# A nanobody against a bacterial GIY-YIG domain protein

The starting design is a 125-residue nanobody (VHH), modelled with all three CDR loops against the strands and helices of its target, a bacterial GIY-YIG domain-containing protein.

Target sequence: MVFFVYILQSLKDRSFYVGVSHNPEERLEKHNRPHKGYTGRKQPWVLVYTETFPTKTEALKRENFIKAQKSRVFIENLIKGSSAG

Starting nanobody: EVQLVESGGGLVQPGGSLRLSCAASGFTFEVYAMSWVRQAPGKGLEWIGRIAGIDFDKYNPSLKSLVTISRDNSKNTLYLQMNSLRAEDTATYYCAKAVYFDANSPNELANLKYWGQGTTVTVSS

The two are predicted to dock like this:
Amino acid sequence: MVFFVYILQSLKDRSFYVGVSHNPEERLEKHNRPHKGYTGRKQPWVLVYTETFPTKTEALKRENFIKAQKSRVFIENLIKGSSAG
Amino acid sequence: EVQLVESGGGLVQPGGSLRLSCAASGFTFEVYAMSWVRQAPGKGLEWIGRIAGIDFDKYNPSLKSLVTISRDNSKNTLYLQMNSLRAEDTATYYCAKAVYFDANSPNELANLKYWGQGTTVTVSS
Repeated sequence: MVFFVYILQSLKDRSFYVGVSHNPEERLEKHNRPHKGYTGRKQPWVLVYTETFPTKTEALKRENFIKAQKSRVFIENLIKGSSAG
Repeated sequence: EVQLVESGGGLVQPGGSLRLSCAASGFTFEVYAMSWVRQAPGKGLEWIGRIAGIDFDKYNPSLKSLVTISRDNSKNTLYLQMNSLRAEDTATYYCAKAVYFDANSPNELANLKYWGQGTTVTVSS
């Protein structure tokens, strides 16, 4: 089973959401269903990045690393591929 | 069910321009990345480019100056504008829905799960 780090971009305000799932498409559709909370207020979301890992633990470590940068520019560079991945 | 229907192909003279359309249905068009791909007669698939989100469009560097991808989310339609067409641009052109974009796979074609039937462009003198 493959696990994904995925990144969504809000079309409303261009903010990013970073998550982990074995099914990023299912998560994309869930975040775009009407609901309360942070992601519900910023719909619609677009899937702009995935990165695969053989284990959930590795994916979670990568997710934490990305979030720890606290950097919009870092995320933008990941999506553009200018840092080689 | 995902459906993609390309149109706008035909015969065009060298140096001419053409805009292809792709009508999408069966999914929430605006939230997915979309791509164009072409296949010249007797050749392999050539990825043209992808439109995703805001400011994350990407193009095949060899085609970047010749093509522009756009979308109209209110009409569920993807467009490919082609300019300064040459005989080597003769091909069947496909639109495709990206299921996901995988940073570990540099082959953009591997991320395309749903394809249209194609529309044929012939550039002839």

Numbering runs sequentially along each chain and follows no antibody scheme. CDR1 lies by the target helix carrying Leu28 and Glu29. CDR2 sets Phe56 among target Gln9, Phe16, Val48, Glu76, Ile79 and Lys80, while CDR3 hydrogen-bonds along the target strand at Thr50 and Thr52.

Nothing here is measured: the structures are predicted, and each outcome reflects how the predicting model scores the interface. Every candidate is made from the incumbent, the best design so far, and compared with it.

## CDR1 and CDR3 along the helix and strand

Tyr32Asn + Tyr100Lys + Phe101Trp lowers predicted affinity. The short Asn loses Tyr32's packing against target Leu28 and its hydrogen bond to Glu29. Lys100 keeps target Phe4 but loses Thr50, while Trp101 reaches target Leu47 and Val48 and has one less backbone bond to Thr50. Any of these losses could be responsible.

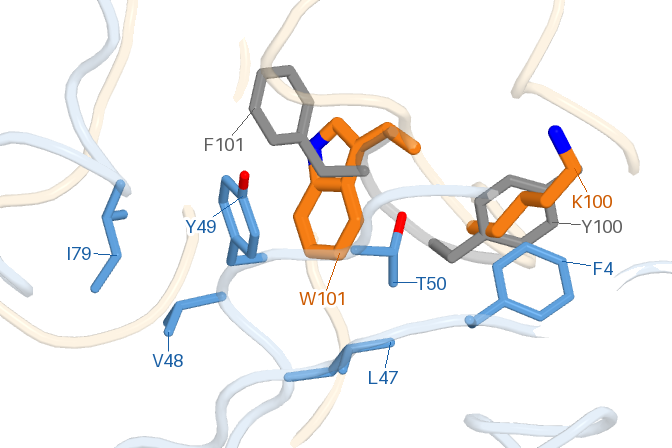
Phe101Trp and Tyr100Lys near target Phe4, Leu47, Val48 and Thr50, with old side chains gray, new ones orange and target residues blue. In every panel, a dashed line is a polar contact in that particular model; the text goes by what most predictions agree on, which may be fewer bonds.

Tyr100Pro leaves computed binding about level, so the starting design stays. Proline touches target Leu47 in place of Phe4 and Thr50, which suggests that this position can do without an aromatic ring.

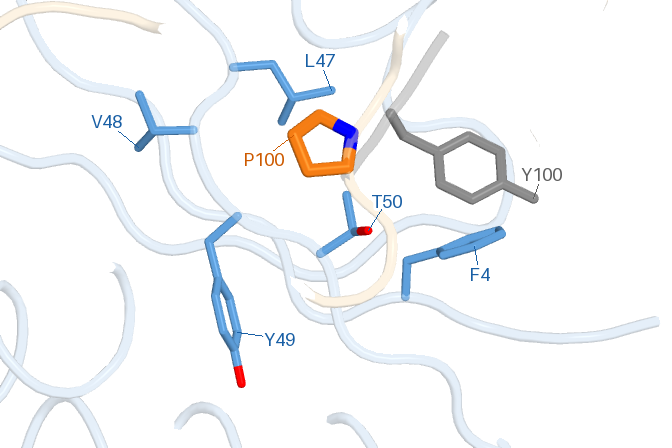
Tyr100Pro beside target Phe4, Leu47 and Thr50.

With Asp55Gly + Val99Gly + Tyr100Phe, predicted affinity falls sharply. The model cannot place this candidate reliably, so its contacts are unknown. The mutations remove Asp55's salt bridge to target Arg14 and Val99's packing against target Glu25, and two new glycines may also loosen the loops.

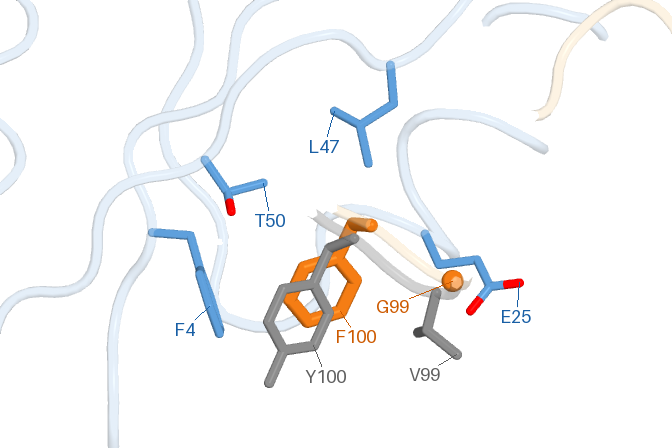
Tyr100Phe and Val99Gly with target Phe4, Glu25, Leu47 and Thr50.

Val31Gln + Tyr32Val + Tyr100Ile is inferior by the score. Gln31 trades target Trp45 for a hydrogen bond to target Asn32, and Ile100 keeps the tyrosine's partners. The binder's Val32 has no lasting contact, making the lost hold on target Leu28 and Glu29 a plausible cause.

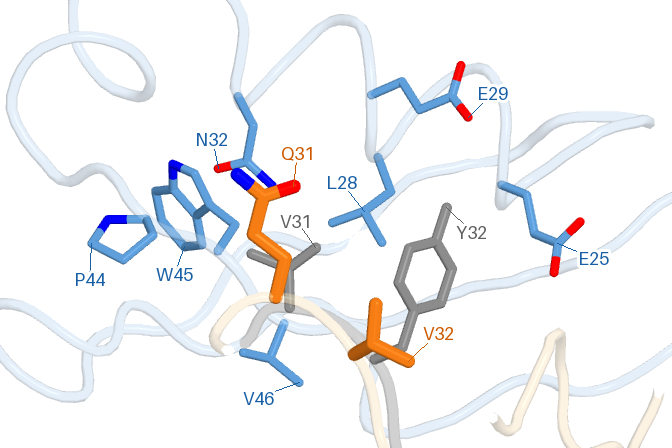
Val31Gln and Tyr32Val near target Leu28, Glu29, Asn32 and Trp45.

Val31Ile raises predicted affinity and becomes the incumbent. Where valine leans on target Trp45, isoleucine meets Leu28 and Asn32, so one extra carbon appears to improve the fit against the helix. Elsewhere, binder Tyr32 adds packing against target Glu29, and binder Asp102 gains packing and a hydrogen bond with target Thr52.

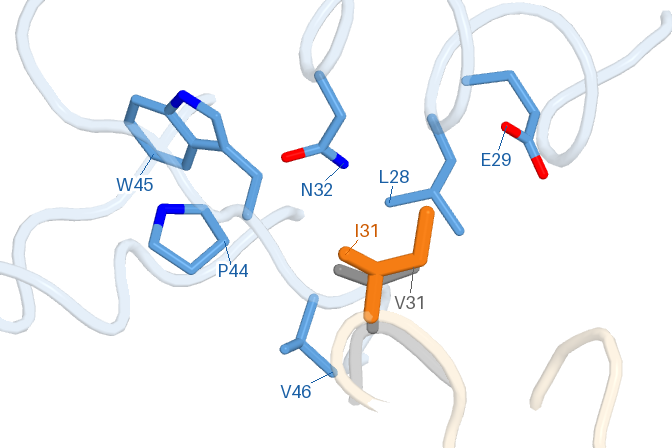
Val31Ile among target Leu28, Asn32 and Trp45.

Asn104Arg makes little difference to computed binding and is not kept. A salt bridge and packing with target Glu51 replace the hydrogen bond to the Thr52 backbone, while binder Ala103 loses its own contact with Glu51. The gains and losses may simply cancel.

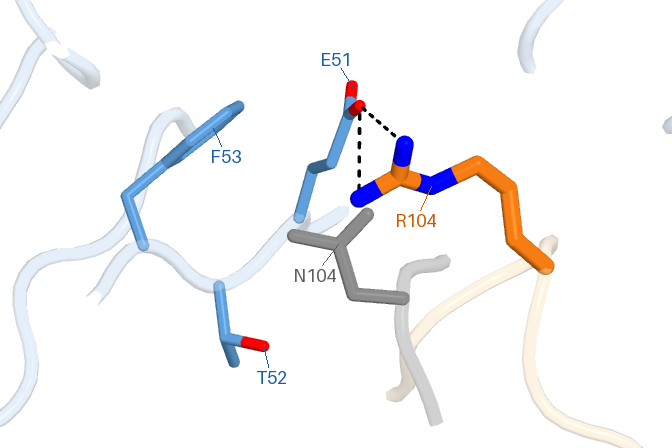
Asn104Arg by target Glu51, Thr52 and Phe53, with the old binder laid onto the new pose.

## The CDR2 pocket and the surrounding loops

Ile31Asp + Phe56Val + Asp102Leu sends computed binding far down, and no dependable pose emerges. Judging from the old contacts, Asp31 brings a charge toward target Leu28, Val56 is probably too small for the pocket at target Phe16 and Ile79, and the Leu102 side chain cannot hydrogen-bond to target Thr52. Their separate costs are unknown.

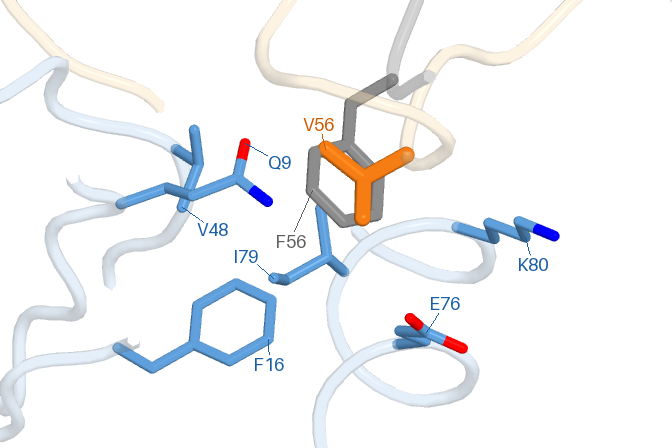
Phe56Val with target Phe16, Val48, Ile79 and Lys80.

Gly53Arg + Val99Arg + Pro106Ser is far inferior by the score, again without a trustworthy pose. Binder Gly53 grazes target Gln9, Leu11, Val46 and Val48, so there may be no room for arginine. Replacing Val99, which rests against target Glu25, could also matter. Pro106 has no stable contact to lose, though it may shape the loop.

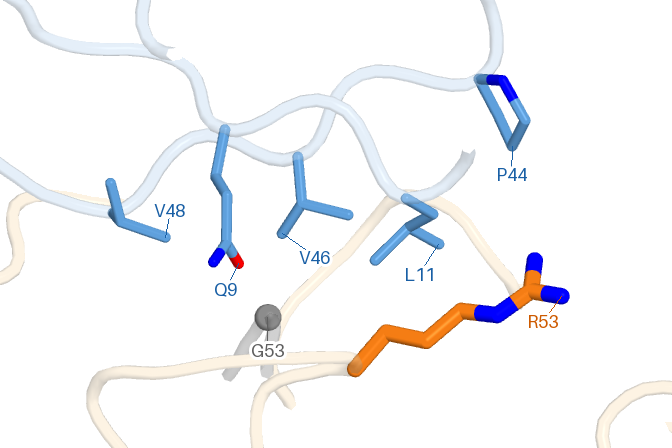
Gly53Arg laid onto the earlier design's pose, near target Gln9, Leu11, Val46 and Val48.

For Ile31Thr + Pro106Asp + Leu109Ile, predicted affinity falls. Thr31 leaves target Leu28 and Asn32 for Trp45, resembling the similarly sized valine of the starting design. Binder positions 106 and 109 make no steady contact before or after, so position 31 is the likeliest cause. A new hydrogen bond from binder Glu108 to target Ser83 does not compensate.

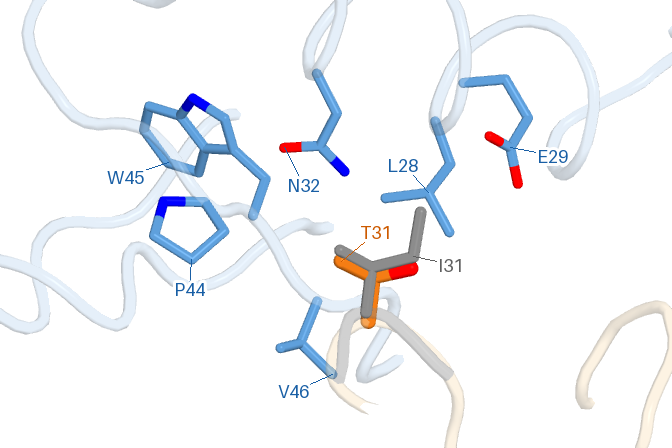
Ile31Thr near target Leu28, Asn32 and Trp45.

Tyr100Phe is roughly tied with the incumbent by the score and is set aside. Tyrosine now only brushes target Leu47 and Thr50, while phenylalanine settles against Phe4. The hydroxyl seems to contribute little.

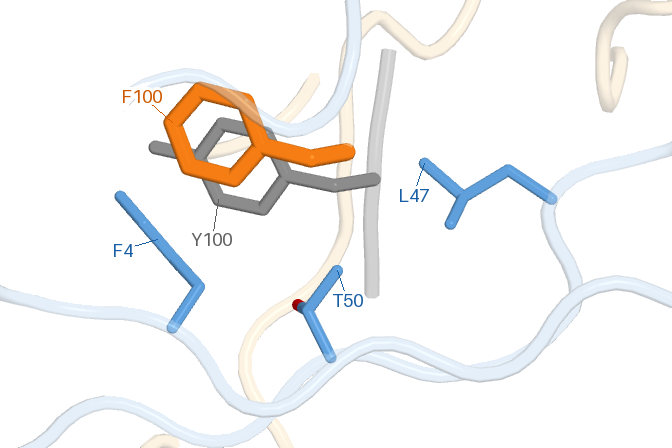
Tyr100Phe with target Phe4, Leu47 and Thr50.

Glu30Ile + Phe56Tyr + Tyr100Pro brings computed binding down. Ile30 keeps target Pro44 and adds Leu11, Tyr56 gains a hydrogen bond to target Glu76 while losing Val48, and position 100 stays in marginal contact. These contacts do not clearly explain the decline.

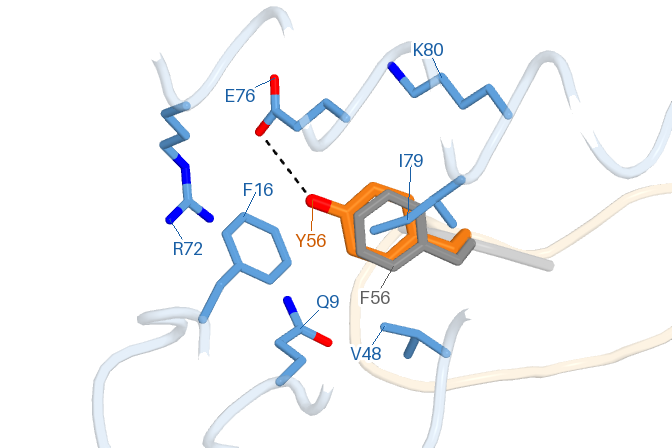
Phe56Tyr among target Phe16, Val48, Glu76 and Ile79.

Phe56Tyr + Val99Gly + Tyr100Phe also lowers predicted affinity. Tyr56 makes the same exchange, and Phe100 hardly reaches the target. Gly99 gives up valine's packing against target Glu25 and may make CDR3 too flexible, although its effect is not isolated.

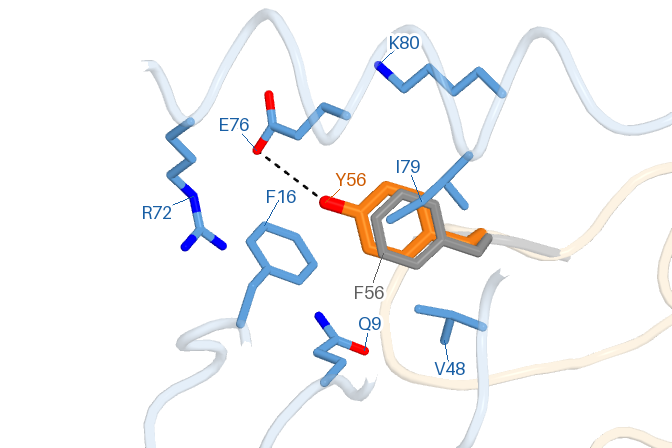
Phe56Tyr with target Gln9, Phe16, Glu76 and Lys80.

With Gly53Leu + Lys58Phe + Val99Tyr, computed binding drops steeply and the pose becomes uncertain. The old Lys58 touches target Ser83, and the old Val99 touches target Glu25. As with the double arginine candidate, binder positions 53 and 99 both grow, so crowding at either is a reasonable guess.

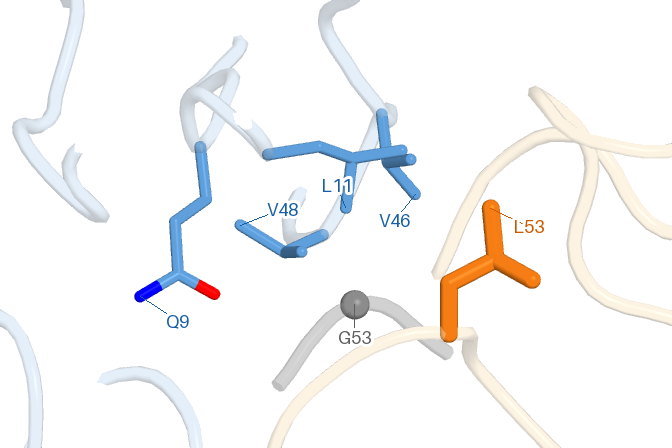
Gly53Leu near target Gln9, Leu11, Val46 and Val48.

## The target's glutamates and the interface rim

Tyr32Lys is inferior by the score. Lysine forms salt bridges with target Glu25 and Glu29, whereas tyrosine hydrogen-bonds to both and packs against them and Leu28. Binder Lys97 also loses its salt bridge to Glu25, and binder Asp102 lets go of target Thr52. Opposite charge alone seems a poor substitute for a ring that covers the helix and offers a polar tip.

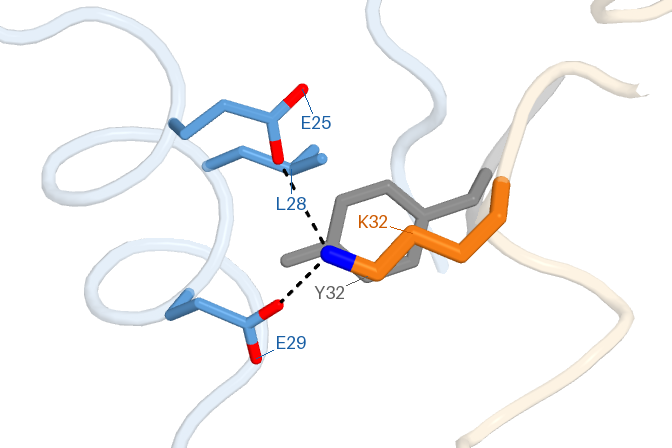
Tyr32Lys beside target Glu25, Leu28 and Glu29.

Phe56Tyr + Tyr100Pro + Asn104Arg raises computed binding, and all three mutations join Ile31 in the incumbent. Tyr56 again exchanges target Val48 for a hydrogen bond to Glu76. Pro100 nestles against target Phe4, Pro24 and Glu25, replacing a lightly engaged tyrosine. Arg104 forms a salt bridge with target Glu51 and this time keeps the bond to the Thr52 backbone, despite the like charge of target Arg62 nearby.

Binder Ile31 also gains packing against target Trp45 and a backbone hydrogen bond with Leu47, while binder Tyr32 loses its hydrogen bond to Glu25. Each mutation has appeared earlier in candidates that brought no gain, so the benefit probably depends on the combination.

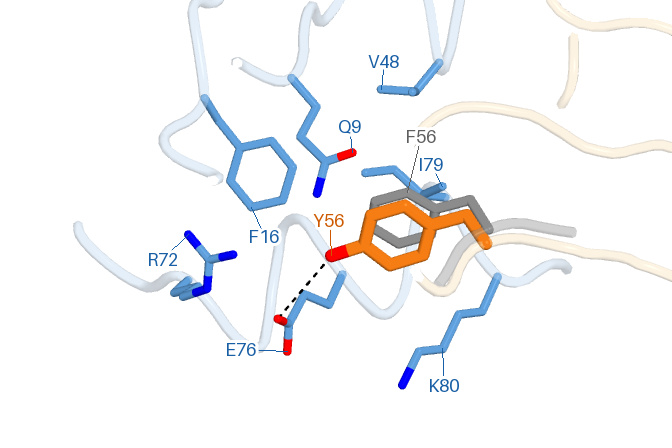
Phe56Tyr amid target Phe16, Glu76, Ile79 and Lys80.

Ala52Asp + Ile54Ala + Asp55Gly leaves predicted affinity about unchanged and is not carried forward. Position 52 still only skims target Leu47 and Val48. Ala54 replaces isoleucine's packing and its bond to target Gln9 with a backbone bond to target Arg14, and Gly55 loses the Arg14 salt bridge. Contacts shift at binder positions 31, 56 and 58, perhaps compensating. The salt bridge looks dispensable here.

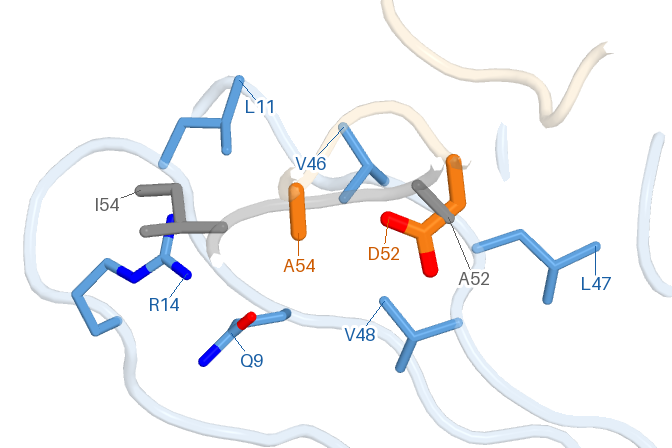
Ile54Ala and Ala52Asp near target Gln9, Leu11, Arg14 and Val48.

Glu30Met + Ala98Val + Asn111Gly is superior by the score and takes over as incumbent. Direct contacts do not explain why: Met30 touches target Pro44 as glutamate does, position 98 still grazes target Glu25, and position 111 has no steady partner. The effect may be indirect, since binder Arg50 gains a hydrogen bond to target Ser82 and Pro100 reaches target Thr50, although CDR1 sheds some helix packing.

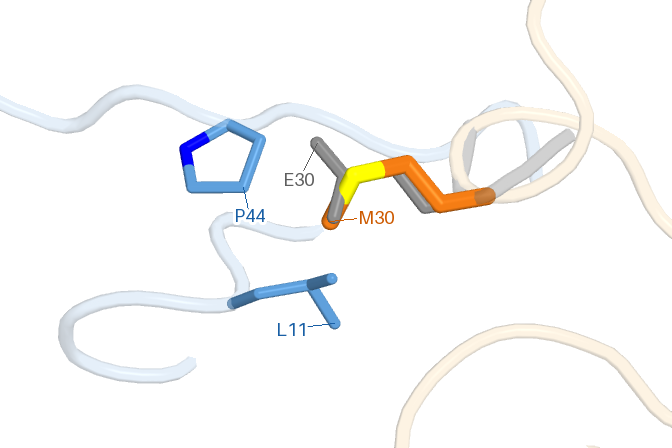
Glu30Met with target Leu11 and Pro44.

The reversion Arg104Asn makes predicted affinity fall, so arginine stays. Asparagine hydrogen-bonds to target Glu51 but lacks the salt bridge, the packing against Glu51 and Phe53, and the bond to the Thr52 backbone. Binder Trp47 and Arg50 also lose target Ala84 and Ser82, respectively. This single mutation shows the model favoring Arg104 in this background, even though introducing it alone earlier is neutral.

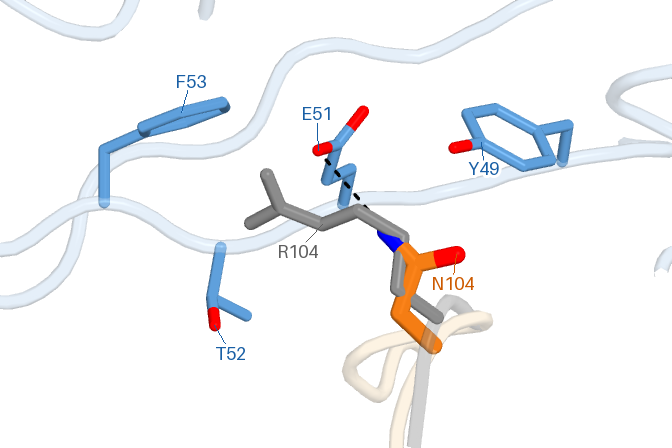
Arg104Asn beside target Glu51, Thr52 and Phe53.

## The whole interface

The best design carries Glu30Met + Val31Ile + Phe56Tyr + Ala98Val + Tyr100Pro + Asn104Arg + Asn111Gly. It is far superior to the start by the score, and its interface is predicted with confidence.

Final nanobody: EVQLVESGGGLVQPGGSLRLSCAASGFTFMIYAMSWVRQAPGKGLEWIGRIAGIDYDKYNPSLKSLVTISRDNSKNTLYLQMNSLRAEDTATYYCAKVVPFDARSPNELAGLKYWGQGTTVTVSS

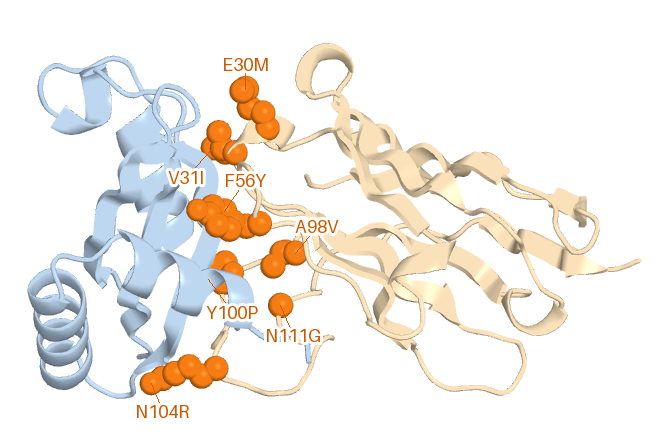
The final complex, with the target pale blue, the binder pale orange and side chains that differ from the start as orange spheres.

The predictions favor a binder that holds three patches. At the target helix around Leu28, they prefer a hydrophobic isoleucine at binder position 31 and a tyrosine at 32 that both packs and hydrogen-bonds. The pocket at target Phe16 and Ile79 suits an aromatic residue at 56, where tyrosine can also reach Glu76. Along the target strand from Thr50 to Phe53, they favor hydrogen bonds from binder residues 101 to 103 and a long, positive Arg104 against Glu51, in company with Tyr56 and Pro100. Met30, Val98 and Gly111 are supported only as a group.

Binder position 100 tolerates several side chains, and positions 54 and 55 show some latitude. The predictions argue against trading Tyr32's ring for a charge. Less certainly, because these mutations come bundled with others, they disfavor polar residues at 31, small ones at 32 or 56, bulk at Gly53, and replacing Val99 with glycine or a much larger residue.